A tryptophan on one of the target's strands, with other aromatic side chains close by, is the landmark of this binding site. The target is a CSD domain-containing protein from Micrococcales, possibly just one domain of it, and the binder is an antibody Fv.

Target sequence: MSASDKPPAADLATITTWLPEESHGVATTDTDRHEVWIFFPMLRGGLRTDQLYVGKRVHLTYEPTPDQDGYKWIGIEVTPLPR

Starting design: VH: QVQLQESGPGLVAPSQSLSITCTVSGFSLTSYWVNWVRQPPGKGLEWLGMIGDASDAYYNSALKSRLSISKDNSKSQVFLKMNSLHTDDTARYYCARDDNNNMAYWGQGTTVTVSS VL: DIVLTQSPASLSASVGETVTITCRASGNLIFSLAWYQQKQGKSPQLLVYYVTRLADGVPSRFSGSGSGTQYSLKINSLQPDDFGSYYCQHNGENGTFGGGTKLEIK

Predicted starting complex, target first:
């Protein structure tokens, strides 16, 4: 079964790296501590790039991916925390 | 069906301003970033800028002082404005939907000639 | 700002050959690298995104690879329909295309 056939994982996460010049970084998930690569086109729900910083809490959908520069997880959507 | 279509002035004089409209259908501008790309005759592709869900815009640094990108979500339109035109701005101008680091959907482009 | 240096600028090859086009970046791109094909008179078409993923409908004879600052597009078993120009592209704060590679089929 290819990765495209599996539902994406969802979790709460903390931004652990954010590079404003490139508008990408890493979110670390709560449940399994996956290091997920994220970038600005994944932002949804009114979340803006200027609201991202190390330590910010977000909701994240993500999927596994072949290892790329040490990352095995890539984001799908990054949204503000639910209320 | 996702579609993008550019509409521009065709011929513009140097020192004037260029305005191009990208009209989109099949998706919401609140869900996707849109890129602007141009191609001078016989030359390569040049990225101009993009605008996102929250109306954040990013621009080619060499052109930033002359460019603005805006949108109207309710009209499904994205706008490119470029001031102080030179003949080197003659190109085919494209808009394209950004889909997580890919531009799978492009307009056909519109040709703008800058000439006196 | 990221600079992409694409090589070669032009390339001639025969049907059935394998060709490789390279794109060197001034910084680490991680996933932010795509490849586009443009046939004369047409809009560009996405071939590869996230470095290695083929876009829908792209034949498996195309493949992307790379890491760090070095990236490649490989075309196995070259077909006549592969004639055209190829561009790498990085979506960052200041998005960038490579200079292009014109592929001519003998």
């Amino acid at each position: 079964m290819s990765a495209s056939d599996k539902p994406p994982a969802a979790d709460l996460a903390t931004i652990t790296t954010w590079l404003p010049e490139e508008s990408h970084g890493v979110a670390t998930t709560d449940t399994d501590r996956h290091e997920v690569w994220i970038f600005f086109p994944m932002l949804r729900g009114g979340l803006r790039t200027d609201q991202l910083y190390v330590g910010k809490r977000v909701h994240l959908t993500y999927e596994p991916t072949p290892d790329q520069d040490g990352y095995k997880w890539i984001g799908i959507e990054v949204t503000p925390l639910p209320r | 069906q996702v579609q993008l279509q550019e509409s521009g002035p065709g011929l513009v004089a140097p020192s004037q301003s260029l305005s191009i409209t990208c009209t989109v259908s099949g998706f919401s501008l609140t869900s996707y970033w849109v890129n602007w790309v141009r191609q001078p005759p016989g030359k390569g592709l040049e990225w101009l800028g993009m605008i996102g869900d929250a109306s954040d815009a990013y621009y080619n640094s060499a052109l930033k002082s002359r460019l603005s990108i805006s949108k109207d979500n309710s009209k499904s339109q994205v706008f490119l404005k470029m001031n102080s035109l030179h003949t080197d701005d003659t190109a085919r101008y494209y808009c394209a939907r950004d889909d997580n680091n890919n531009m799978a959907y492009w307009g056909q482009g519109t040709t703008v000639t800058v000439s006196s | 700002d990221i600079v992409l240096t694409q090589s070669p600028a032009s390339l001639s090859a025969s049907v059935g050959e394998t060709v490789t086009i390279t794109c060197r970046a001034s910084g680490n791109l991680i996933f932010s690298l795509a490849w586009y094909q443009q046939k004369q008179g047409k809009s560009p078409q996405l071939l590869v995104y996230y470095v290695t993923r083929l876009a829908d409908g792209v034949p498996s004879r195309f493949s992307g690879s790379g890491s760090g600052t070095q990236y490649s597009l490989k075309i196995n078993s070259l077909q006549p329909d592969d004639f055209g120009s190829y561009y790498c592209q990085h979506n960052g704060e200041n998005g960038t295309f490579g200079g292009g590679t014109k592929l001519e089929i003998k």

Binder residues carry H: for the heavy chain or L: for the light, and target residues have no prefix. Numbering is sequential along each chain and follows no antibody scheme. All structures and binding effects here come from computation, not measurement. Each trial is built on and compared with the reference, the best design so far.

## Trial 1: Across both chains

Does H:A54L + L:F31L + L:V51H + L:G92R disrupt association with the target? Yes, severely, in the prediction.

No reliable binding arrangement emerges. In the reference, L:Phe31 of CDR-L1 rests against Trp37, Thr65, Gln68, Tyr71 and Ile74, and L:Val51 against Gln68, while the other two positions only graze the target. Losing the ring is a plausible cause, but four simultaneous mutations leave that open.

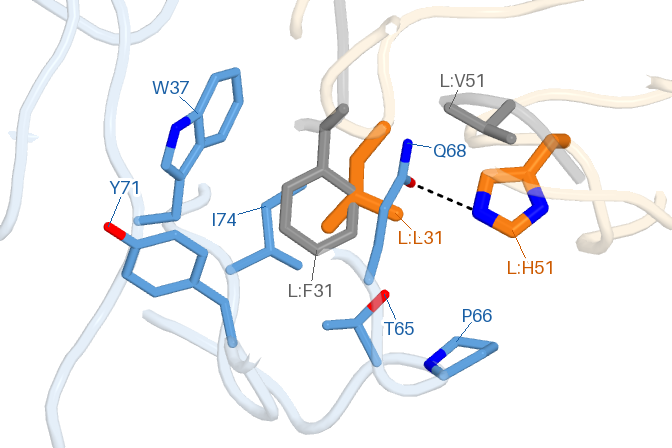
L:F31L and L:V51H near Trp37, Gln68 and Ile74, with old side chains gray, new ones orange and target residues blue. The close-ups each come from a single predicted structure, whose polar contacts are dashed; the text goes by what most predictions agree on, which may be fewer bonds.

## Trial 2: Four loops

Does the H:S31Q + H:Y58M + H:N100H + L:F31L variant hold on more tightly? Seemingly not; its predicted grip loosens.

H:Gln31 keeps a backbone hydrogen bond to Arg44, and H:His100 adds one to the backbone of Ile76. H:Met58 trades a hydrogen bond to Thr49 for packing against Phe40 and Thr49. The smaller L:Leu31 reaches Trp37, Gln68 and Ile74 but misses Thr65 and Tyr71, which may contribute to the loss.

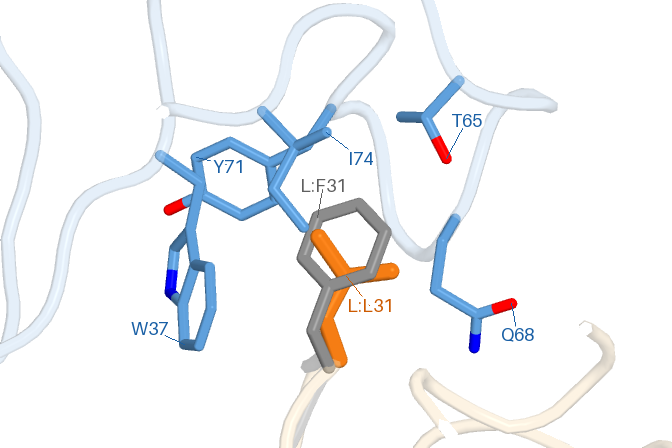
L:F31L beside Trp37, Thr65, Gln68, Tyr71 and Ile74.

## Trial 3: The CDR-L2 tyrosine

Imagine a binder that differs from the reference only by L:Y50I. How would its affinity compare? It is predicted to be lower.

Both side chains lie against Ile74, so the contacts alone do not explain the drop. Tyrosine's broad ring may cover this nonpolar surface better than a short, branched chain.

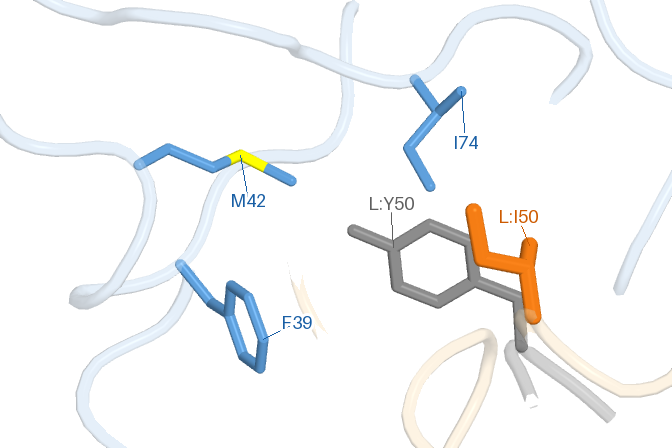
L:Y50I with Phe39, Met42 and Ile74.

## Trial 4: The CDR-H1 serine

If the H:S31N variant were made, would it lose grip? No, its computed grip stays about the same.

The hydrogen bond to Arg44 persists. It runs through the backbone, which probably explains why one small polar side chain can replace another. The reference keeps serine.

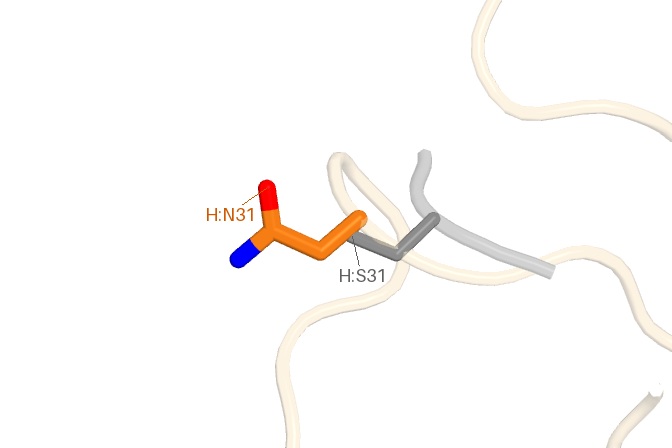
H:S31N, with no target residue close enough to be drawn.

## Trial 5: The CDR-L1 phenylalanine

Would you call L:F31Q a gain or a loss for binding? The prediction is a large loss.

This mutation alone leaves the complex without a dependable pose. Phenylalanine presents a flat, nonpolar face to Trp37, Tyr71 and Ile74. A flexible, polar glutamine presumably cannot fill that space or repay the cost of shedding its water.

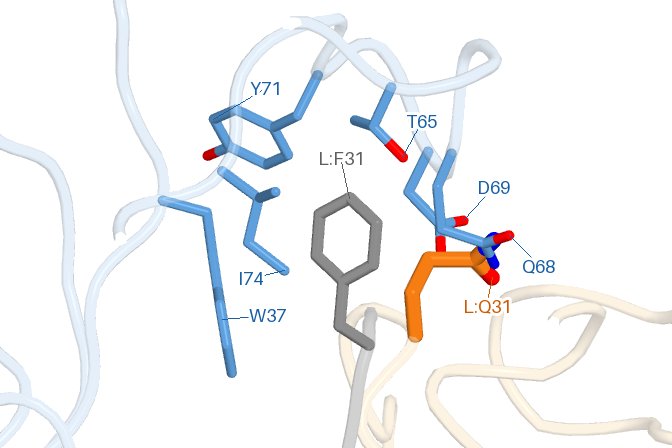
L:F31Q laid onto the earlier design's pose, among Trp37, Tyr71 and Ile74.

## Trial 6: The CDR-H2 tyrosine

Is H:Y58I a stronger binder? No, it is expected to bind about as well.

Isoleucine gives up the hydrogen bond to Thr49 but settles against Phe40, and H:Asp53 gains a hydrogen bond to the backbone of Gly46. These changes may offset each other. Tyrosine stays.

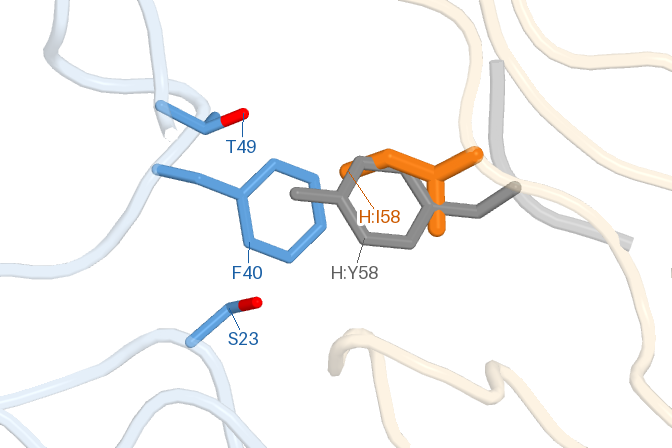
H:Y58I with Ser23, Phe40 and Thr49.

## Trial 7: Aliphatic side chains

Does H:W33L + H:D53L + L:F31L + L:Y50V disrupt association? Yes, modelled association suffers badly.

No convincing complex forms. H:Asp53 was peripheral, but three rings go at once: H:Trp33 from Phe40 and Pro41, L:Phe31 from the Trp37 patch, and L:Tyr50 from Ile74. Greasy side chains without the same shape appear insufficient.

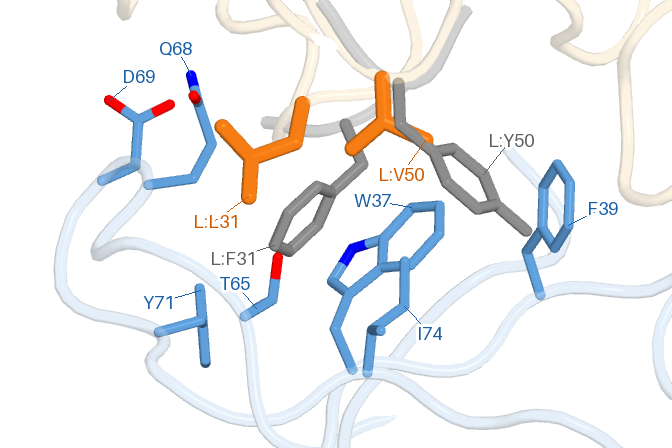
L:F31L and L:Y50V laid onto the earlier design's pose, near Trp37, Phe39 and Ile74.

## Trial 8: Moving charges

Does H:D53S + H:D56G + L:I30E + L:Y50T hold on more tightly? Seemingly not; its predicted grip is far looser.

The model finds no trustworthy pose. The two aspartates only skirted the target, whereas L:Ile30 nestled against Trp37, Asp69 and Tyr71. Glutamate there would put like charges together at Asp69, though losing L:Tyr50 could also be responsible.

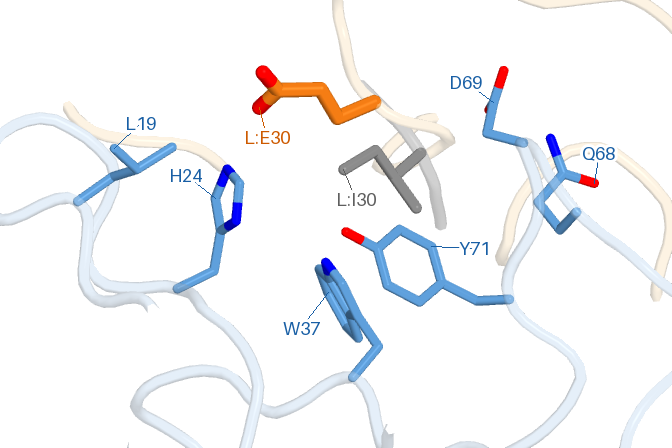
L:I30E laid onto the earlier design's pose, near Trp37, Asp69 and Tyr71.

## Trial 9: Larger side chains

How would affinity compare after H:D53W + H:N100F + L:Y50R + L:G92H? It is computed to be far below the reference.

H:Trp53 bonds to the backbone of Leu43 and covers Arg44 through Gly46, and H:Phe100 meets Arg44. L:Arg50 keeps Ile74 and forms a salt bridge with Glu63, while L:His92 stays marginal. These added contacts do not account for the decline, a reminder that touching more need not mean fitting better.

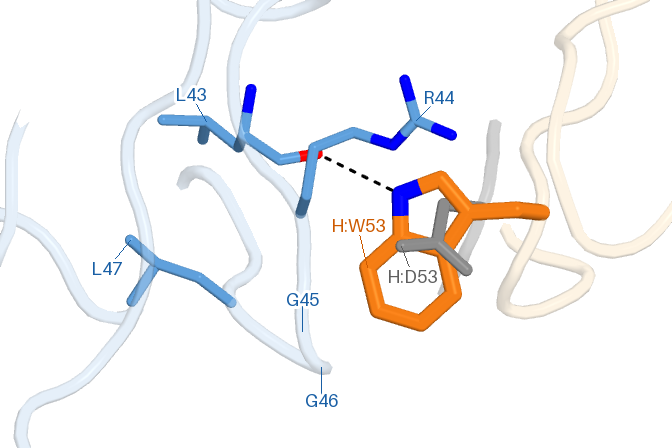
H:D53W beside the target's Leu43 through Leu47.

## Trial 10: CDR-L1 and CDR-L2

Would L:F31R + L:S32R + L:V51L + L:R53W lose grip? Yes, the modelled grip loosens drastically.

The binder's placement becomes uncertain. Two arginines would bring charge to the nonpolar surface around Trp37. L:Arg53 also surrenders its salt bridge with Glu63 and hydrogen bond to Thr65. Either change could hurt.

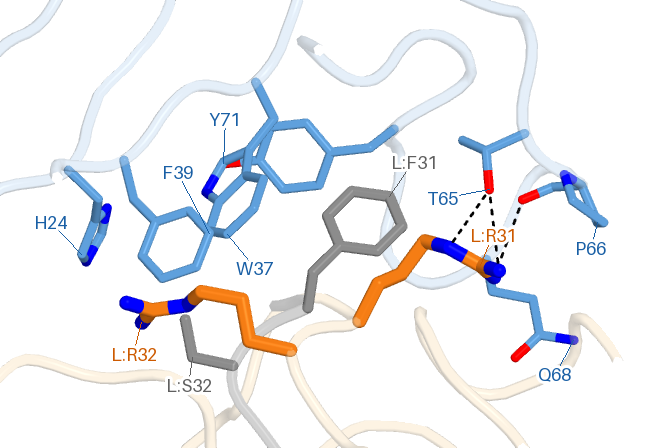
L:F31R and L:S32R near Trp37, Phe39 and Tyr71.

## Trial 11: Three leucines and a serine

In your view, is L:F31L + L:Y50L + L:T52S + L:R53L a gain or a loss? Seemingly a heavy loss of predicted binding.

No credible pose results. L:Thr52 only brushed Gln68, so likelier causes are the two missing rings around Ile74 and leucine's inability to pair with Glu63.

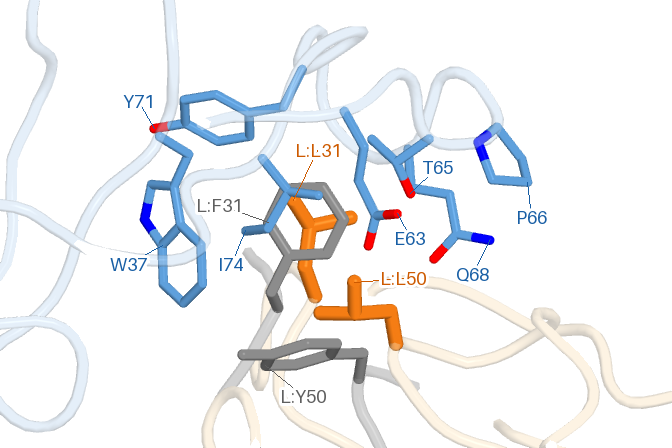
L:F31L and L:Y50L near Trp37, Glu63 and Ile74.

## Trial 12: Small side chains

Is H:S31D + H:S55G + H:D98N + L:G92S a stronger binder? Yes, it is predicted to be stronger, and it becomes the reference with all four mutations.

H:Asp31 keeps the backbone bond to Arg44, while H:Gly55 and H:Asn98 make no lasting contact. L:Ser92, in CDR-L3, lightly touches Glu22 and Ser23 as well as Phe40. New backbone hydrogen bonds join L:Asp1 to Glu21 and L:Glu93 to Ser23, although L:Phe31 loses Tyr71. A closer fit along this edge may help, but no single mutation can be credited.

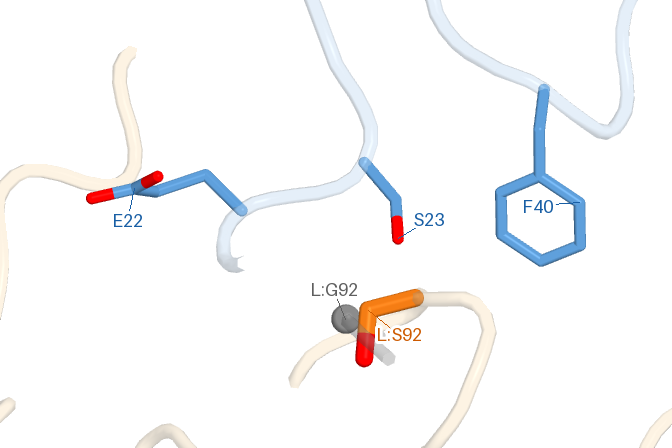
L:G92S with Glu22, Ser23 and Phe40.

## Trial 13: Light-chain rings

Does L:L29I + L:F31Y + L:Y50H + L:N91W disrupt association? Yes, predicted association falls sharply.

The binder shifts. L:Tyr31 meets His24 and Trp37 but leaves Thr65, Gln68 and Ile74. L:His50 bonds to Glu63 and loses Phe39, while L:Trp91 spreads from Phe39 onto Phe40 and Pro41. L:Ile30 loses Tyr71 and its bond to Gln68, and the L:Asp1 bond breaks. Extra bulk may have displaced the light chain, at a cost that new heavy-chain contacts do not repay.

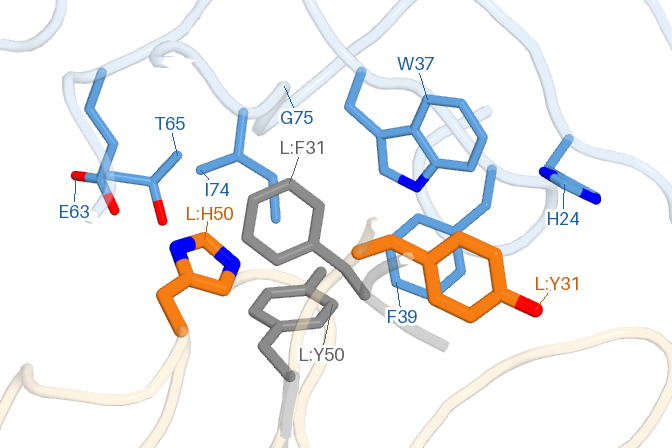
L:F31Y and L:Y50H near His24, Trp37, Glu63 and Ile74.

## Trial 14: A CDR-H3 asparagine

Does H:N102Q hold on more tightly? Seemingly not; its computed grip stays similar.

Asparagine had no stable contact, and the longer glutamine just reaches Phe39. L:Phe31 regains Tyr71, apparently to little effect. The mutation is not kept.

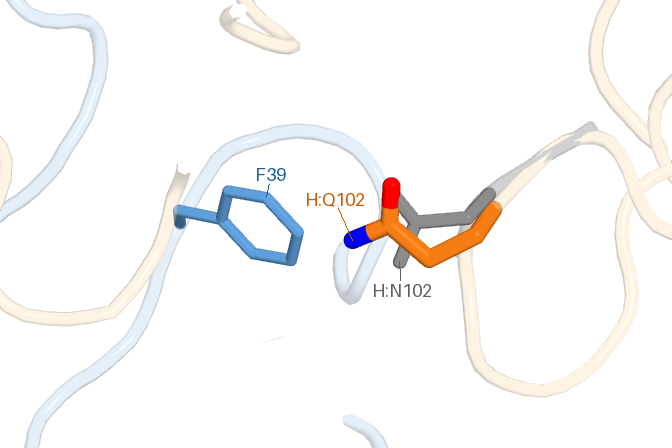
H:N102Q with Phe39.

## Trial 15: The CDR-H2 glycine

Imagine changing only H:G52T. How would affinity compare? It is predicted to be higher, and this variant becomes the reference.

Neither residue touches the target consistently, but H:Trp33 now lies against Arg44. The effect therefore looks indirect: threonine may stiffen the loop or support the tryptophan, whose ring suits arginine's flat, charged end.

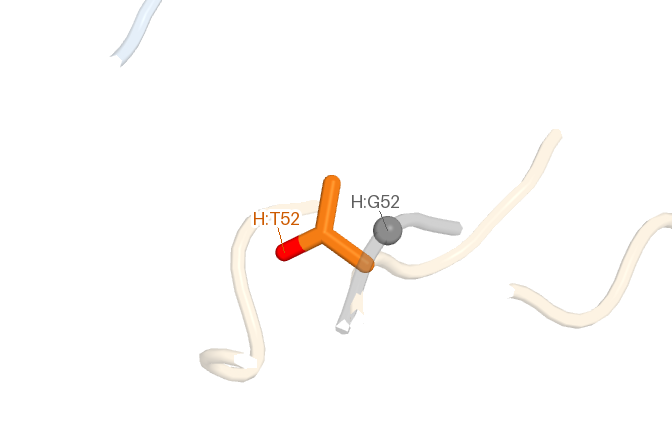
H:G52T, with no target residue near enough to be drawn.

## Trial 16: Proline in CDR-L1

If L:F31P were made, would it lose grip? Yes, its predicted grip would loosen greatly.

Proline touches Trp37 and Phe39 but abandons Thr65, Gln68 and Ile74. L:Ile30 loses Tyr71 and its Gln68 bond, and L:Ser32 leaves Trp37, against one new bond from L:Asn28 to Glu22. Proline probably both underfills the site and distorts the loop.

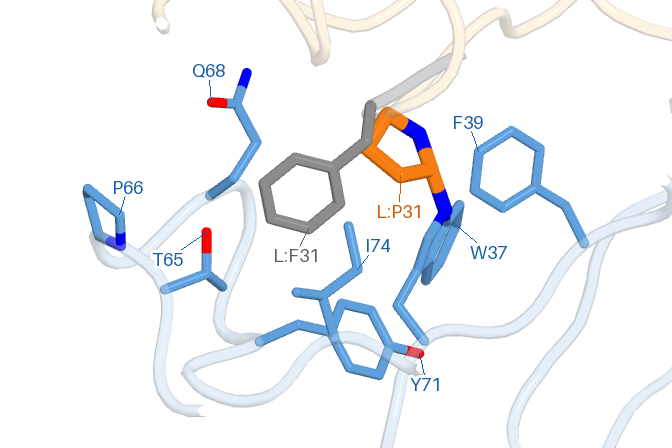
L:F31P near Trp37, Phe39, Gln68 and Ile74.

## Trial 17: Three CDRs

Is H:D31E + L:N28H + L:F31A + L:Y50N a gain or a loss? A large loss, by the prediction.

No well-defined complex remains. H:Asp31 and L:Asn28 had little or no contact in this reference, so suspicion falls on removing the rings that covered Trp37, Phe39 and Ile74.

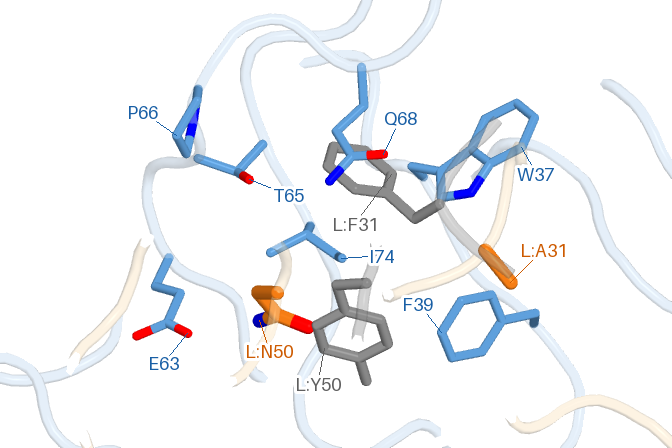
L:F31A and L:Y50N near Trp37, Phe39 and Ile74.

## What this target wants

The best design comes from trial 15 and carries H:S31D + H:G52T + H:S55G + H:D98N + L:G92S. It is predicted to bind far better than the start, with a confidently modelled interface.

Final design: VH: QVQLQESGPGLVAPSQSLSITCTVSGFSLTDYWVNWVRQPPGKGLEWLGMITDAGDAYYNSALKSRLSISKDNSKSQVFLKMNSLHTDDTARYYCARNDNNNMAYWGQGTTVTVSS VL: DIVLTQSPASLSASVGETVTITCRASGNLIFSLAWYQQKQGKSPQLLVYYVTRLADGVPSRFSGSGSGTQYSLKINSLQPDDFGSYYCQHNSENGTFGGGTKLEIK

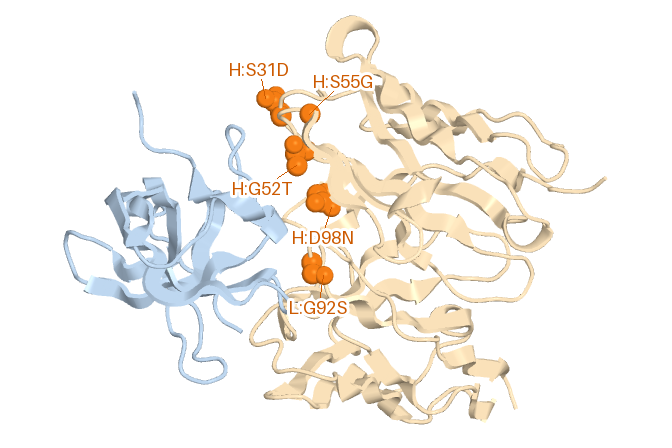
The final complex, with the target pale blue, the binder pale orange and side chains that differ from the start as orange spheres.

The predictions favor phenylalanine at L:31, against Trp37 and Ile74, and tyrosine at L:50, against Phe39 and Ile74. Single mutations support both choices. With less direct evidence, they favor nonpolar L:Ile30 against Trp37 and Tyr71, positive L:Arg53 opposite Glu63, and aromatic H:Trp33 across Phe40, Pro41 and Arg44.

Around this core, H:Met50 and H:Tyr58 cover Phe40, though isoleucine serves about as well at H:58. Polar H:Asn101, L:His90 and L:Glu93 bond to Arg44, Glu22 and Thr49 respectively, and light-chain backbone groups secure Gln68 and Asp69.

Predicted gains come from small side chains at or behind the rim, most clearly threonine at H:52. Avoid replacing the two light-chain rings, bringing charge onto the Trp37 patch, or adding bulk merely to collect contacts.